# A minibinder along the strand edge and loops of HypA

The starting design is an 86-residue minibinder that lies against the hydrogenase maturation factor HypA from Phycisphaerae, meeting it with an extended segment and two helices.

Target: MHELAIAQQLVELAGEHARRAGARRVTRLNCRIGALRRLESDLMSSAFEIARAGTACEEAELVVECVPIRARCPICAQVFAVADWNWRCPDCAVEGEPLPGGDELELISIDADNELTPGAAEHES

Starting design: MRYRIFLKVRFLLSKESMKEIFRFLLKEFFGGDPEGFLDEFDDPEELEEALEKLEEEAPPSQRPKIKFVLLFVRDYDYDYEEYFEQ

Structure prediction before any mutation:
């Protein structure tokens, strides 16, 4: 499943970077995923639940920014999102000029902490 | 102690994922068999030239999709060259 492979990579990257920063638990992953990846929201959520199990991300929230395909209008210069391969400017109804992008696959940031037990610092209590 | 760690890491799932995007675009925009279409070309430059000619000859309403595919073909930092090795 395409979504599962992406979720596994996200979990692996997040856990690695959390460990390098001295954190034990990832609580949030913020990522940008381009429309050309054709990810289904429900499948992505399910894949993330599977991938996070038994990892530093087990209790983490996955936050996905969906990045659309974009074009620029040659008349009014606005940049607009292309939906359903409709390249026409929404205001001018002329064909827009395609812009690069839509294939983003980026982990922007993670939130992490060192929760060991309720109310404890890094060492035991 | 809570951390926010800013990574701004791009990652590639695999070379196959970029190949899948490229195949999807070819099928979506030109129909038929993307592998059969790609087999007509010996290298990426030959494909690029063919797409440029197709754009020049296409009706204006169809040019944006050809231009969009060309953006991917011209990015030599991605895995599109694998289409000609397989």
């Amino acid at each position: 499943m395409h979504e599962l492979a992406i979720a596994q990579q996200l979990v692996e990257l997040a856990g690695e970077h959390a460990r390098r920063a001295g954190a034990r638990r990832v609580t949030r992953l913020n990522c940008r995923i381009g429309a050309l990846r054709r990810l289904e929201s429900d499948l992505m959520s399910s894949a993330f639940e599977i991938a996070r199990a038994g990892t530093a991300c087990e209790e983490a929230e996955l936050v996905v920014e969906c990045v659309p395909i974009r074009a620029r209008c040659p008349i009014c210069a606005q940049v607009f999102a292309v939906a359903d391969w409709n390249w026409r400017c929404p205001d001018c109804a002329v064909e827009g000029e395609p812009l690069p992008g839509g294939d983003e696959l980026e982990l922007i940031s993670i939130d992490a902490d060192n929760e060991l037990t309720p109310g404890a610092a890094e060492h035991e209590s | 102690m809570r951390y926010r760690i800013f990574l701004k890491v791009r990652f590639l799932l695999s070379k196959e994922s970029m190949k899948e995007i490229f195949r999807f675009l070819l099928k979506e925009f030109f129909g038929g068999d993307p592998e059969g279409f790609l087999d007509e070309f010996d290298d990426p430059e030959e494909l690029e030239e063919a797409l440029e000619k197709l754009e020049e000859e296409a009706p204006p309403s169809q040019r944006p999709k050809i231009k969009f595919v060309l953006l991917f073909v011209r990015d030599y930092d991605y895995d599109y060259e694998e289409y000609f090795e397989q």

All structures and binding effects here are computed rather than measured, and they may be mistaken.

The binder's strands 1 and 2 pair through backbone hydrogen bonds with the target strand from Leu105 to Ala112, laying side chains against the neighbouring target helix. Binder helices 1 and 4 cover a second surface, built from HypA's Leu36, Arg37 and the loops bearing Trp85, Trp87 and Pro98. Each variant makes its replacements in the baseline, the best binder so far.

## The tryptophan patch and the paired strands

The first variant is Ser17→Gln + Pro60→Ser + Phe68→Thr. Ser17 hydrogen-bonds to target Arg37, Pro60 grazes target Glu95, and Phe68 sits among HypA's Leu36, Ile69, Trp85, Trp87 and Pro98. The predicted effect is negative. Thr68 reaches only Trp87 and Pro98, and Gln17 loses the hydrogen bond. A small polar side chain probably leaves this hydrophobic patch underfilled, though either loss could contribute.

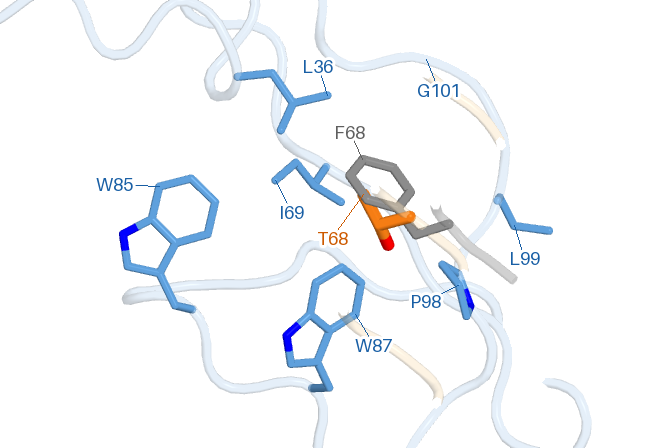
Phe68→Thr, with the old side chain gray, the new one orange, and target residues including Leu36, Trp85, Trp87 and Pro98 blue. Each close-up shows one of several predicted models, with close polar atoms joined by dashes; the discussion ignores those that don't recur across predictions.

Next comes Ile5→Trp + Phe11→Leu + Ser61→Tyr. Ile5 rests on target Ala21 and Ile110, Phe11 lies between the target's helix and strand, and Ser61 skims target Glu95. Computed binding is essentially unchanged, so the starting design stays. Trp5 spreads onto HypA's His17, Ala18 and Ala112, Leu11 trades target Leu13 for Ile6, and Tyr61 finds no lasting partner. Gains and losses may cancel.

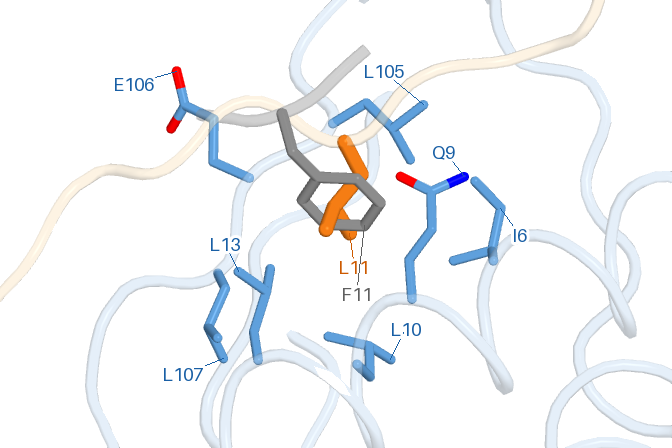
Phe11→Leu among target Ile6, Gln9, Leu10, Leu13 and Leu105.

In Arg4→Leu + Leu13→Trp + Phe29→Leu, the outgoing arginine forms a salt bridge with target Asp111, the leucine brushes target Leu105, and the phenylalanine leans on target Trp85. This variant scores below the baseline. Trp13 picks up HypA's Ala5, Ile6 and Gln9, but the salt bridge is gone and Leu29 falls short of Trp85. The added packing apparently cannot repay those losses.

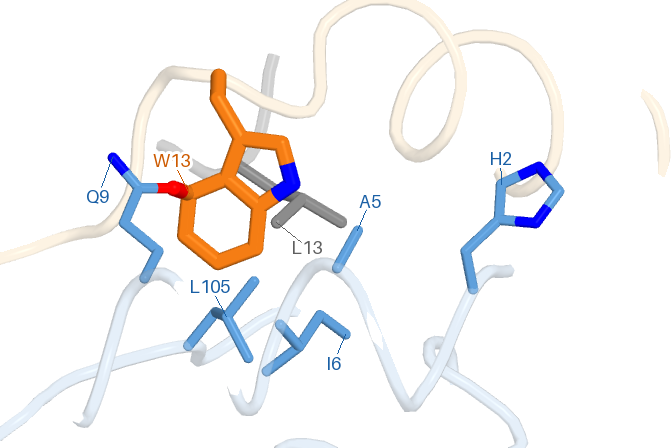
Binder Leu13→Trp beside target Ala5, Ile6, Gln9 and Leu105.

Leu7→Val + Val9→Thr + Ser17→Glu spans both surfaces. Leu7 touches target His17, Leu107 and Ile110, Val9 pairs with the Leu107 backbone, and Ser17 bonds to target Arg37. The combination is predicted to strengthen binding and becomes the baseline. Val7 and Thr9 both meet target Leu13 while keeping their backbone pairing, and Glu17 makes a salt bridge with Arg37. Beta-branched residues suit an extended chain and a carboxylate suits arginine, so both effects may help.

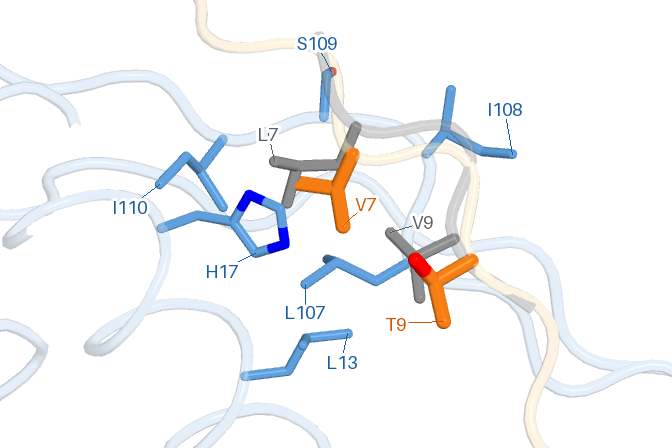
Leu7→Val and Val9→Thr against target Leu13, His17, Leu107 and Ile110.

With Tyr3→Lys + Leu13→Pro + Phe24→Tyr, the residues replaced touch, respectively, target Ala23, target Asp103, and target Arg38 and Trp85. Computed binding goes up, and all three replacements carry forward. Lys3 hydrogen-bonds to the backbone of target Ala21, Pro13 adds target Arg37, and Tyr24 adds target Leu36. The backbone of binder Phe11 also gains a bond to Arg37. Proline may steady the loop after strand 2, but its share cannot be separated.

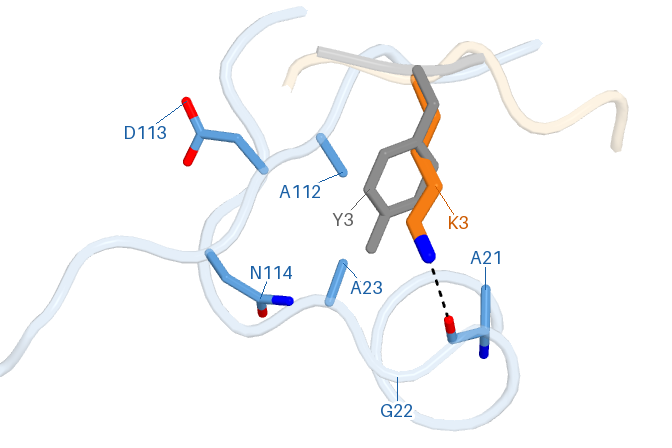
Tyr3→Lys near target Ala21, Ala23 and Ala112.

Lys3→Val + Phe11→Leu + Leu25→Ile alters the lysine bonded to target Ala21, the ring lying on target Gln9, Leu13 and Leu105, and a leucine against target Trp85. The variant is predicted to bind more weakly. Val3 packs against target Ala112 but cannot make the side-chain hydrogen bond, and Ile25 shifts from Trp85 to target Leu36. Leu11 keeps the ring's partners, so the cost may lie with the other two replacements.

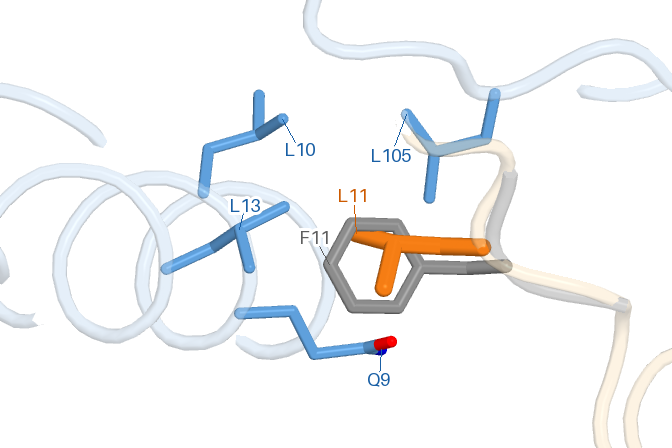
Phe11→Leu facing target Gln9, Leu10, Leu13 and Leu105.

## The helices over the target's loops

In Arg10→Phe + Tyr24→Met + Phe68→Leu, Arg10 starts out salt-bridged to target Glu106, Tyr24 covers target Leu36, Arg38 and Trp85, and Phe68 fills the tryptophan patch. Computed binding goes down sharply. Phe10 still touches Glu106 but has no charge to offer, Met24 lets go of Leu36, and Leu68 retains only target Trp87 and Pro98. Leucine sheds the same contacts as threonine did, suggesting that position 68 needs the ring's breadth as well as its hydrophobicity.

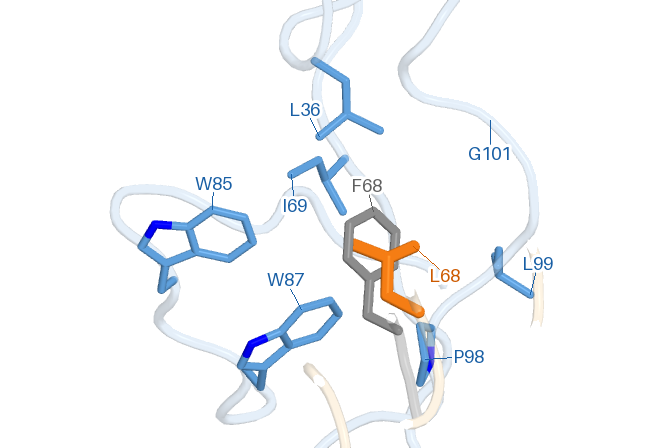
Phe68→Leu amid target Leu36, Ile69, Trp85, Trp87 and Pro98.

Arg2→Asn + Lys27→Ser + Lys65→Arg follows. Arg2 grazes target Ala112 and Asp113, Lys27 has no regular partner on HypA, and Lys65 just reaches target Trp87. The variant scores about level with the baseline and is set aside. Asn2 hydrogen-bonds to target Thr27 and Arg65 lies on both target tryptophans, while binder Phe29 loses Trp85. These rim contacts may be too exposed to add much.

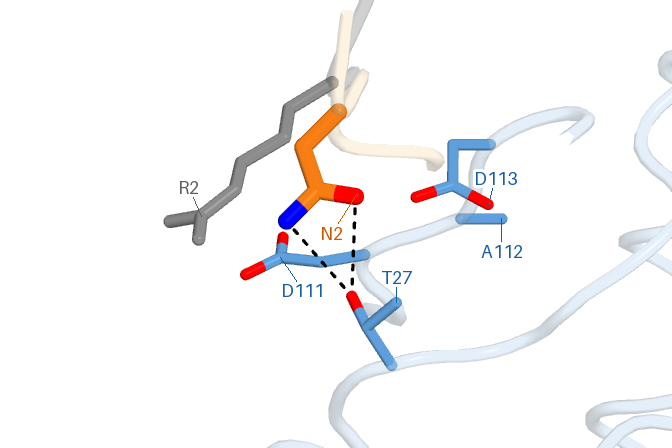
Arg2→Asn beside target Thr27, Asp111, Ala112 and Asp113.

For Ile21→Arg + Glu28→Trp + Tyr76→Asn, the existing contacts are Ile21 on target Leu36 and hydrogen bonds from Glu28 to target Trp85 and from Tyr76 to target Asp103. The predicted effect is strongly negative. Arg21 gives up Leu36 and brings its positive charge close to target Arg37. Trp28 touches Trp85 without the hydrogen bond, and Asn76 disengages. Charge repulsion is a plausible cause, compounded by the lost polar bonds.

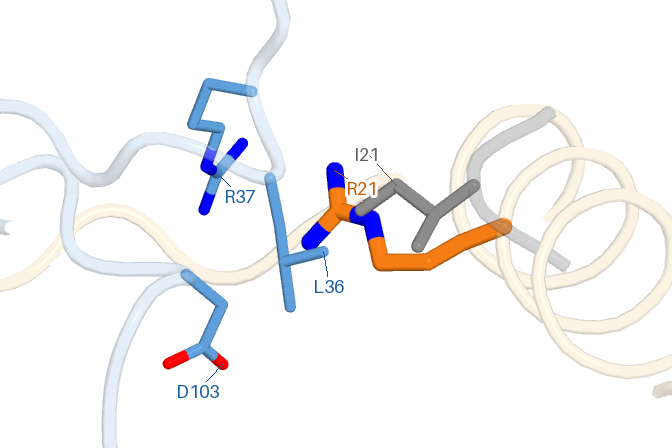
Ile21→Arg next to target Leu36, Arg37 and Asp103.

Arg10→Lys + Leu71→Ile + Phe72→Met changes the arginine paired with target Glu106, a leucine lying along target Pro98, Leu99 and Pro100, and a ring on target Leu36. This variant is predicted to bind more tightly and takes over as the baseline. Lys10 touches Glu106 without a salt bridge, and Ile71 keeps both prolines. Met72 settles on HypA's Pro100, Gly101 and Asp103, while binder Phe29 and Lys65 gain target Trp87. Flexible methionine may follow this loop more closely and let the helices seat better.

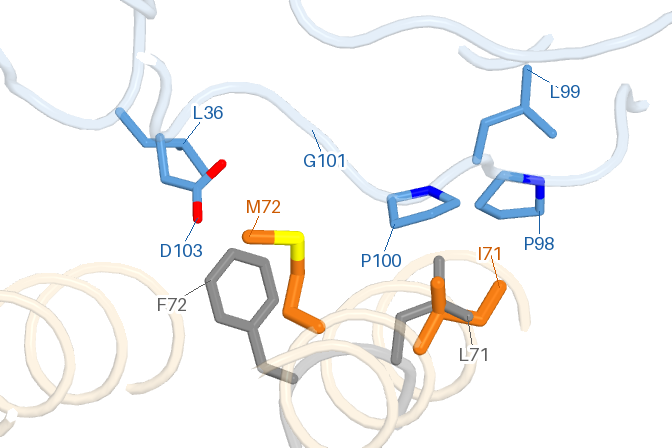
Leu71→Ile and Phe72→Met with target Leu36, Pro98, Pro100, Gly101 and Asp103.

## Side chains along the strand edge

Lys8→Ala + Thr9→Arg + Lys10→His rewrites a stretch of strand 2 that pairs with target Leu107 and Ile108 and touches target Leu13 and Glu106. It is predicted to weaken binding. All three positions keep their partners, so the local contacts do not explain the result. Farther away, binder Met72 slips from target Pro100 and Gly101 toward Leu36, hinting at a change in seating.

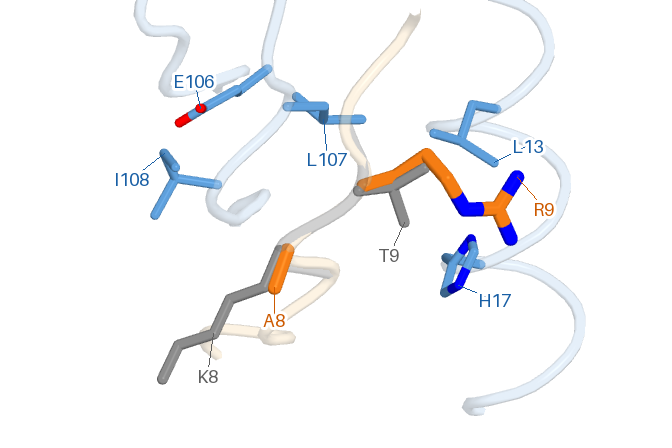
Lys8→Ala and Thr9→Arg opposite target Leu13, Glu106, Leu107 and Ile108.

In Ile5→Tyr + Phe6→Pro + Glu28→Gln, Ile5 begins on target Ala21 and Ile110, Phe6 on target Ser109, and Glu28 bonded to target Trp85. The predicted effect is neutral, and the baseline stands. Tyr5 adds target Ala112, Pro6 makes only glancing contact, and Gln28 exchanges the hydrogen bond for packing. As with tryptophan, position 5 seems to have room for a ring, although neither variant shows a net gain.

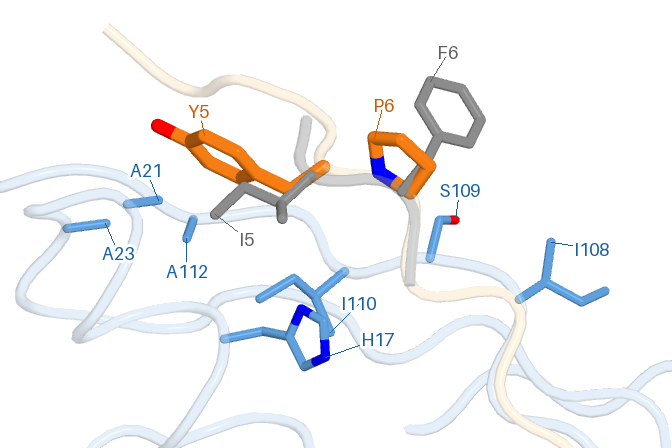
Ile5→Tyr and Phe6→Pro along target Ala21, Ser109, Ile110 and Ala112.

## Packing and charge across both surfaces

Lys10→Gln + Lys65→Arg + Phe68→Lys replaces the lysines on target Glu106 and Trp87, along with the ring on target Leu36, Ile69, Trp87 and Pro98. It scores far below the baseline. Gln10 keeps Glu106 and Arg65 loses its hold. Lys68 forms a salt bridge with target Glu95 but retains only Pro98 of the hydrophobic patch. An ion pair is probably poor compensation for a buried aromatic ring.

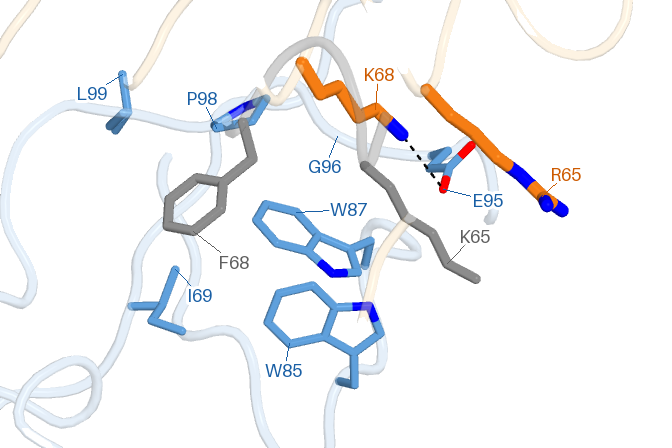
Lys65→Arg and Phe68→Lys around target Ile69, Trp87, Glu95 and Pro98.

Ile5→Ala + Ile21→Tyr + Tyr24→Phe involves the isoleucine on target Ala21 and Ile110 and two helix 1 residues that share target Leu36. Computed binding drops steeply, and the binder can no longer be placed reliably, leaving no new contacts to interpret. Alanine may leave a gap at position 5, or tyrosine may crowd position 21, but both ideas are conjecture.

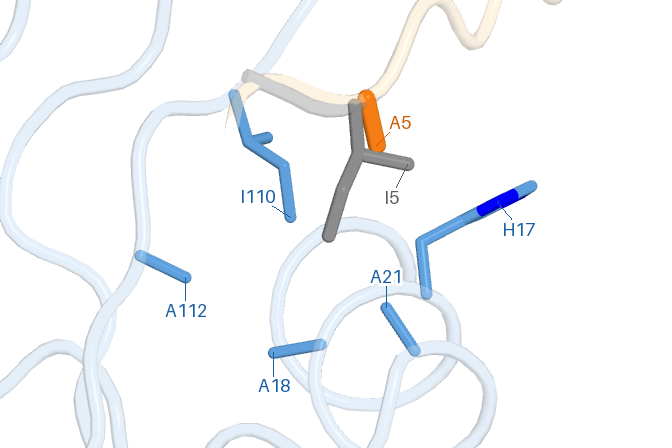
Ile5→Ala with target His17, Ala21, Ile110 and Ala112.

In Arg2→Tyr + Lys8→His + Pro13→Phe, Arg2 skirts the end of the target strand, Lys8 pairs with its backbone, and Pro13 rests on target Asp103. The variant is predicted to bind more weakly. Tyr2 finds target Asp111 and His8 preserves the pairing. Phe13 reaches target Arg37, whose salt bridge with binder Glu17 disappears, so a bulky residue in this loop may disturb that charge pair.

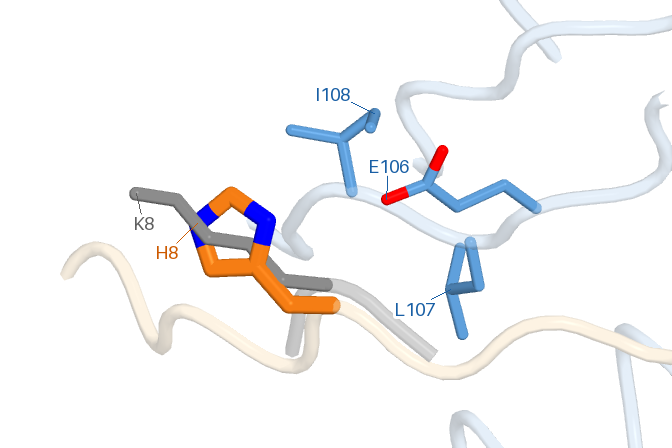
Lys8→His across from target Glu106, Leu107 and Ile108.

Arg4→Gln + Pro13→Phe + Glu17→Trp changes the same proline together with the residues salt-bridged to target Asp111 and Arg37. The predicted effect is large and negative, and no dependable arrangement of the complex emerges. Neither glutamine nor tryptophan can form a salt bridge, which offers a likely reason, though there are no contacts to check it against.

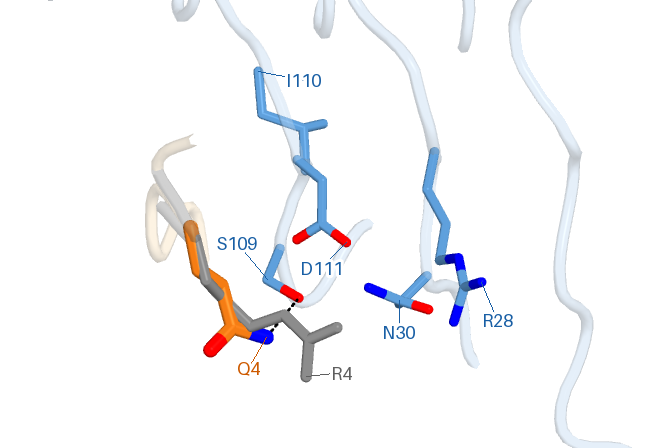
Arg4→Gln near target Arg28, Ser109 and Asp111.

In Val7→Tyr + Lys10→Arg + Met72→Ile, Val7 is tucked against target Leu13, His17 and Leu107, Lys10 touches target Glu106, and Met72 lines the target's Pro100 loop. This combination is predicted to weaken binding greatly. Tyr7 hydrogen-bonds to the His17 backbone but leaves both leucines, while Ile72 abandons the loop and only brushes target Leu36. Arg10 keeps Glu106 and was present in earlier baselines, so lost packing at positions 7 and 72 is the likelier cause.

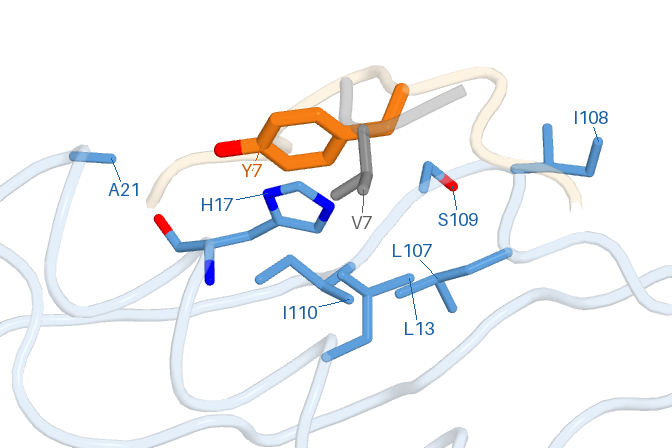
Val7→Tyr beside target Leu13, His17, Leu107 and Ile108.

## What HypA asks of a binder

The best design carries Tyr3→Lys + Leu7→Val + Val9→Thr + Arg10→Lys + Leu13→Pro + Ser17→Glu + Phe24→Tyr + Leu71→Ile + Phe72→Met. It is predicted to bind far more tightly than the start, with a confidently modelled interface.

Final design: MRKRIFVKTKFLPSKEEMKEIFRYLLKEFFGGDPEGFLDEFDDPEELEEALEKLEEEAPPSQRPKIKFVLIMVRDYDYDYEEYFEQ

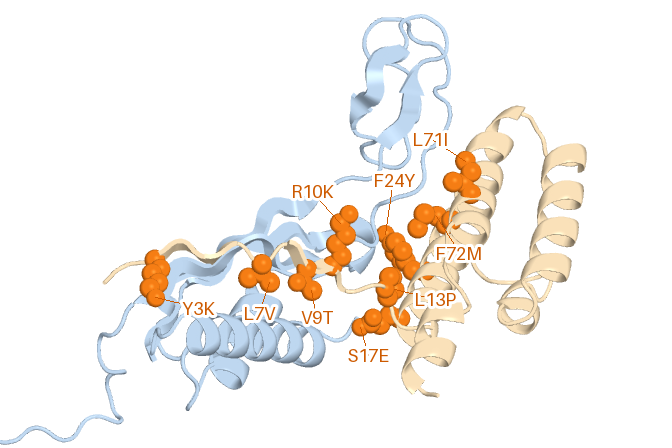
The whole final complex, with the target pale blue, the binder pale orange and the side chains that differ from the start as orange spheres.

The predictions favor a binder whose backbone pairs with the target strand from Leu105 to Ala112, with compact, beta-branched side chains at binder positions 7 and 9 against target Leu13. Position 5 accommodates isoleucine or an aromatic ring, and position 11 keeps a sizeable hydrophobic group. Around them, the favored design has Lys3 as a hydrogen-bond donor, Pro13 in the loop, and complementary charges: Arg4 for target Asp111 and Glu17 for target Arg37.

On the helices, the most consistent predicted preference is for Phe68 in the tryptophan patch, since every variant replacing it scores lower. It is accompanied by Ile21 on target Leu36, aromatic residues at 24 and 29 around target Trp85, and Ile71 and Met72 along the target's Pro100 loop.

The predictions argue against small or charged residues at binder position 68, positive charge beside target Arg37, bulky rings at binder positions 7, 13 and 21, and giving up the salt bridges at 4 and 17. Because the replacements always come in groups, each of these preferences remains an inference about a single position.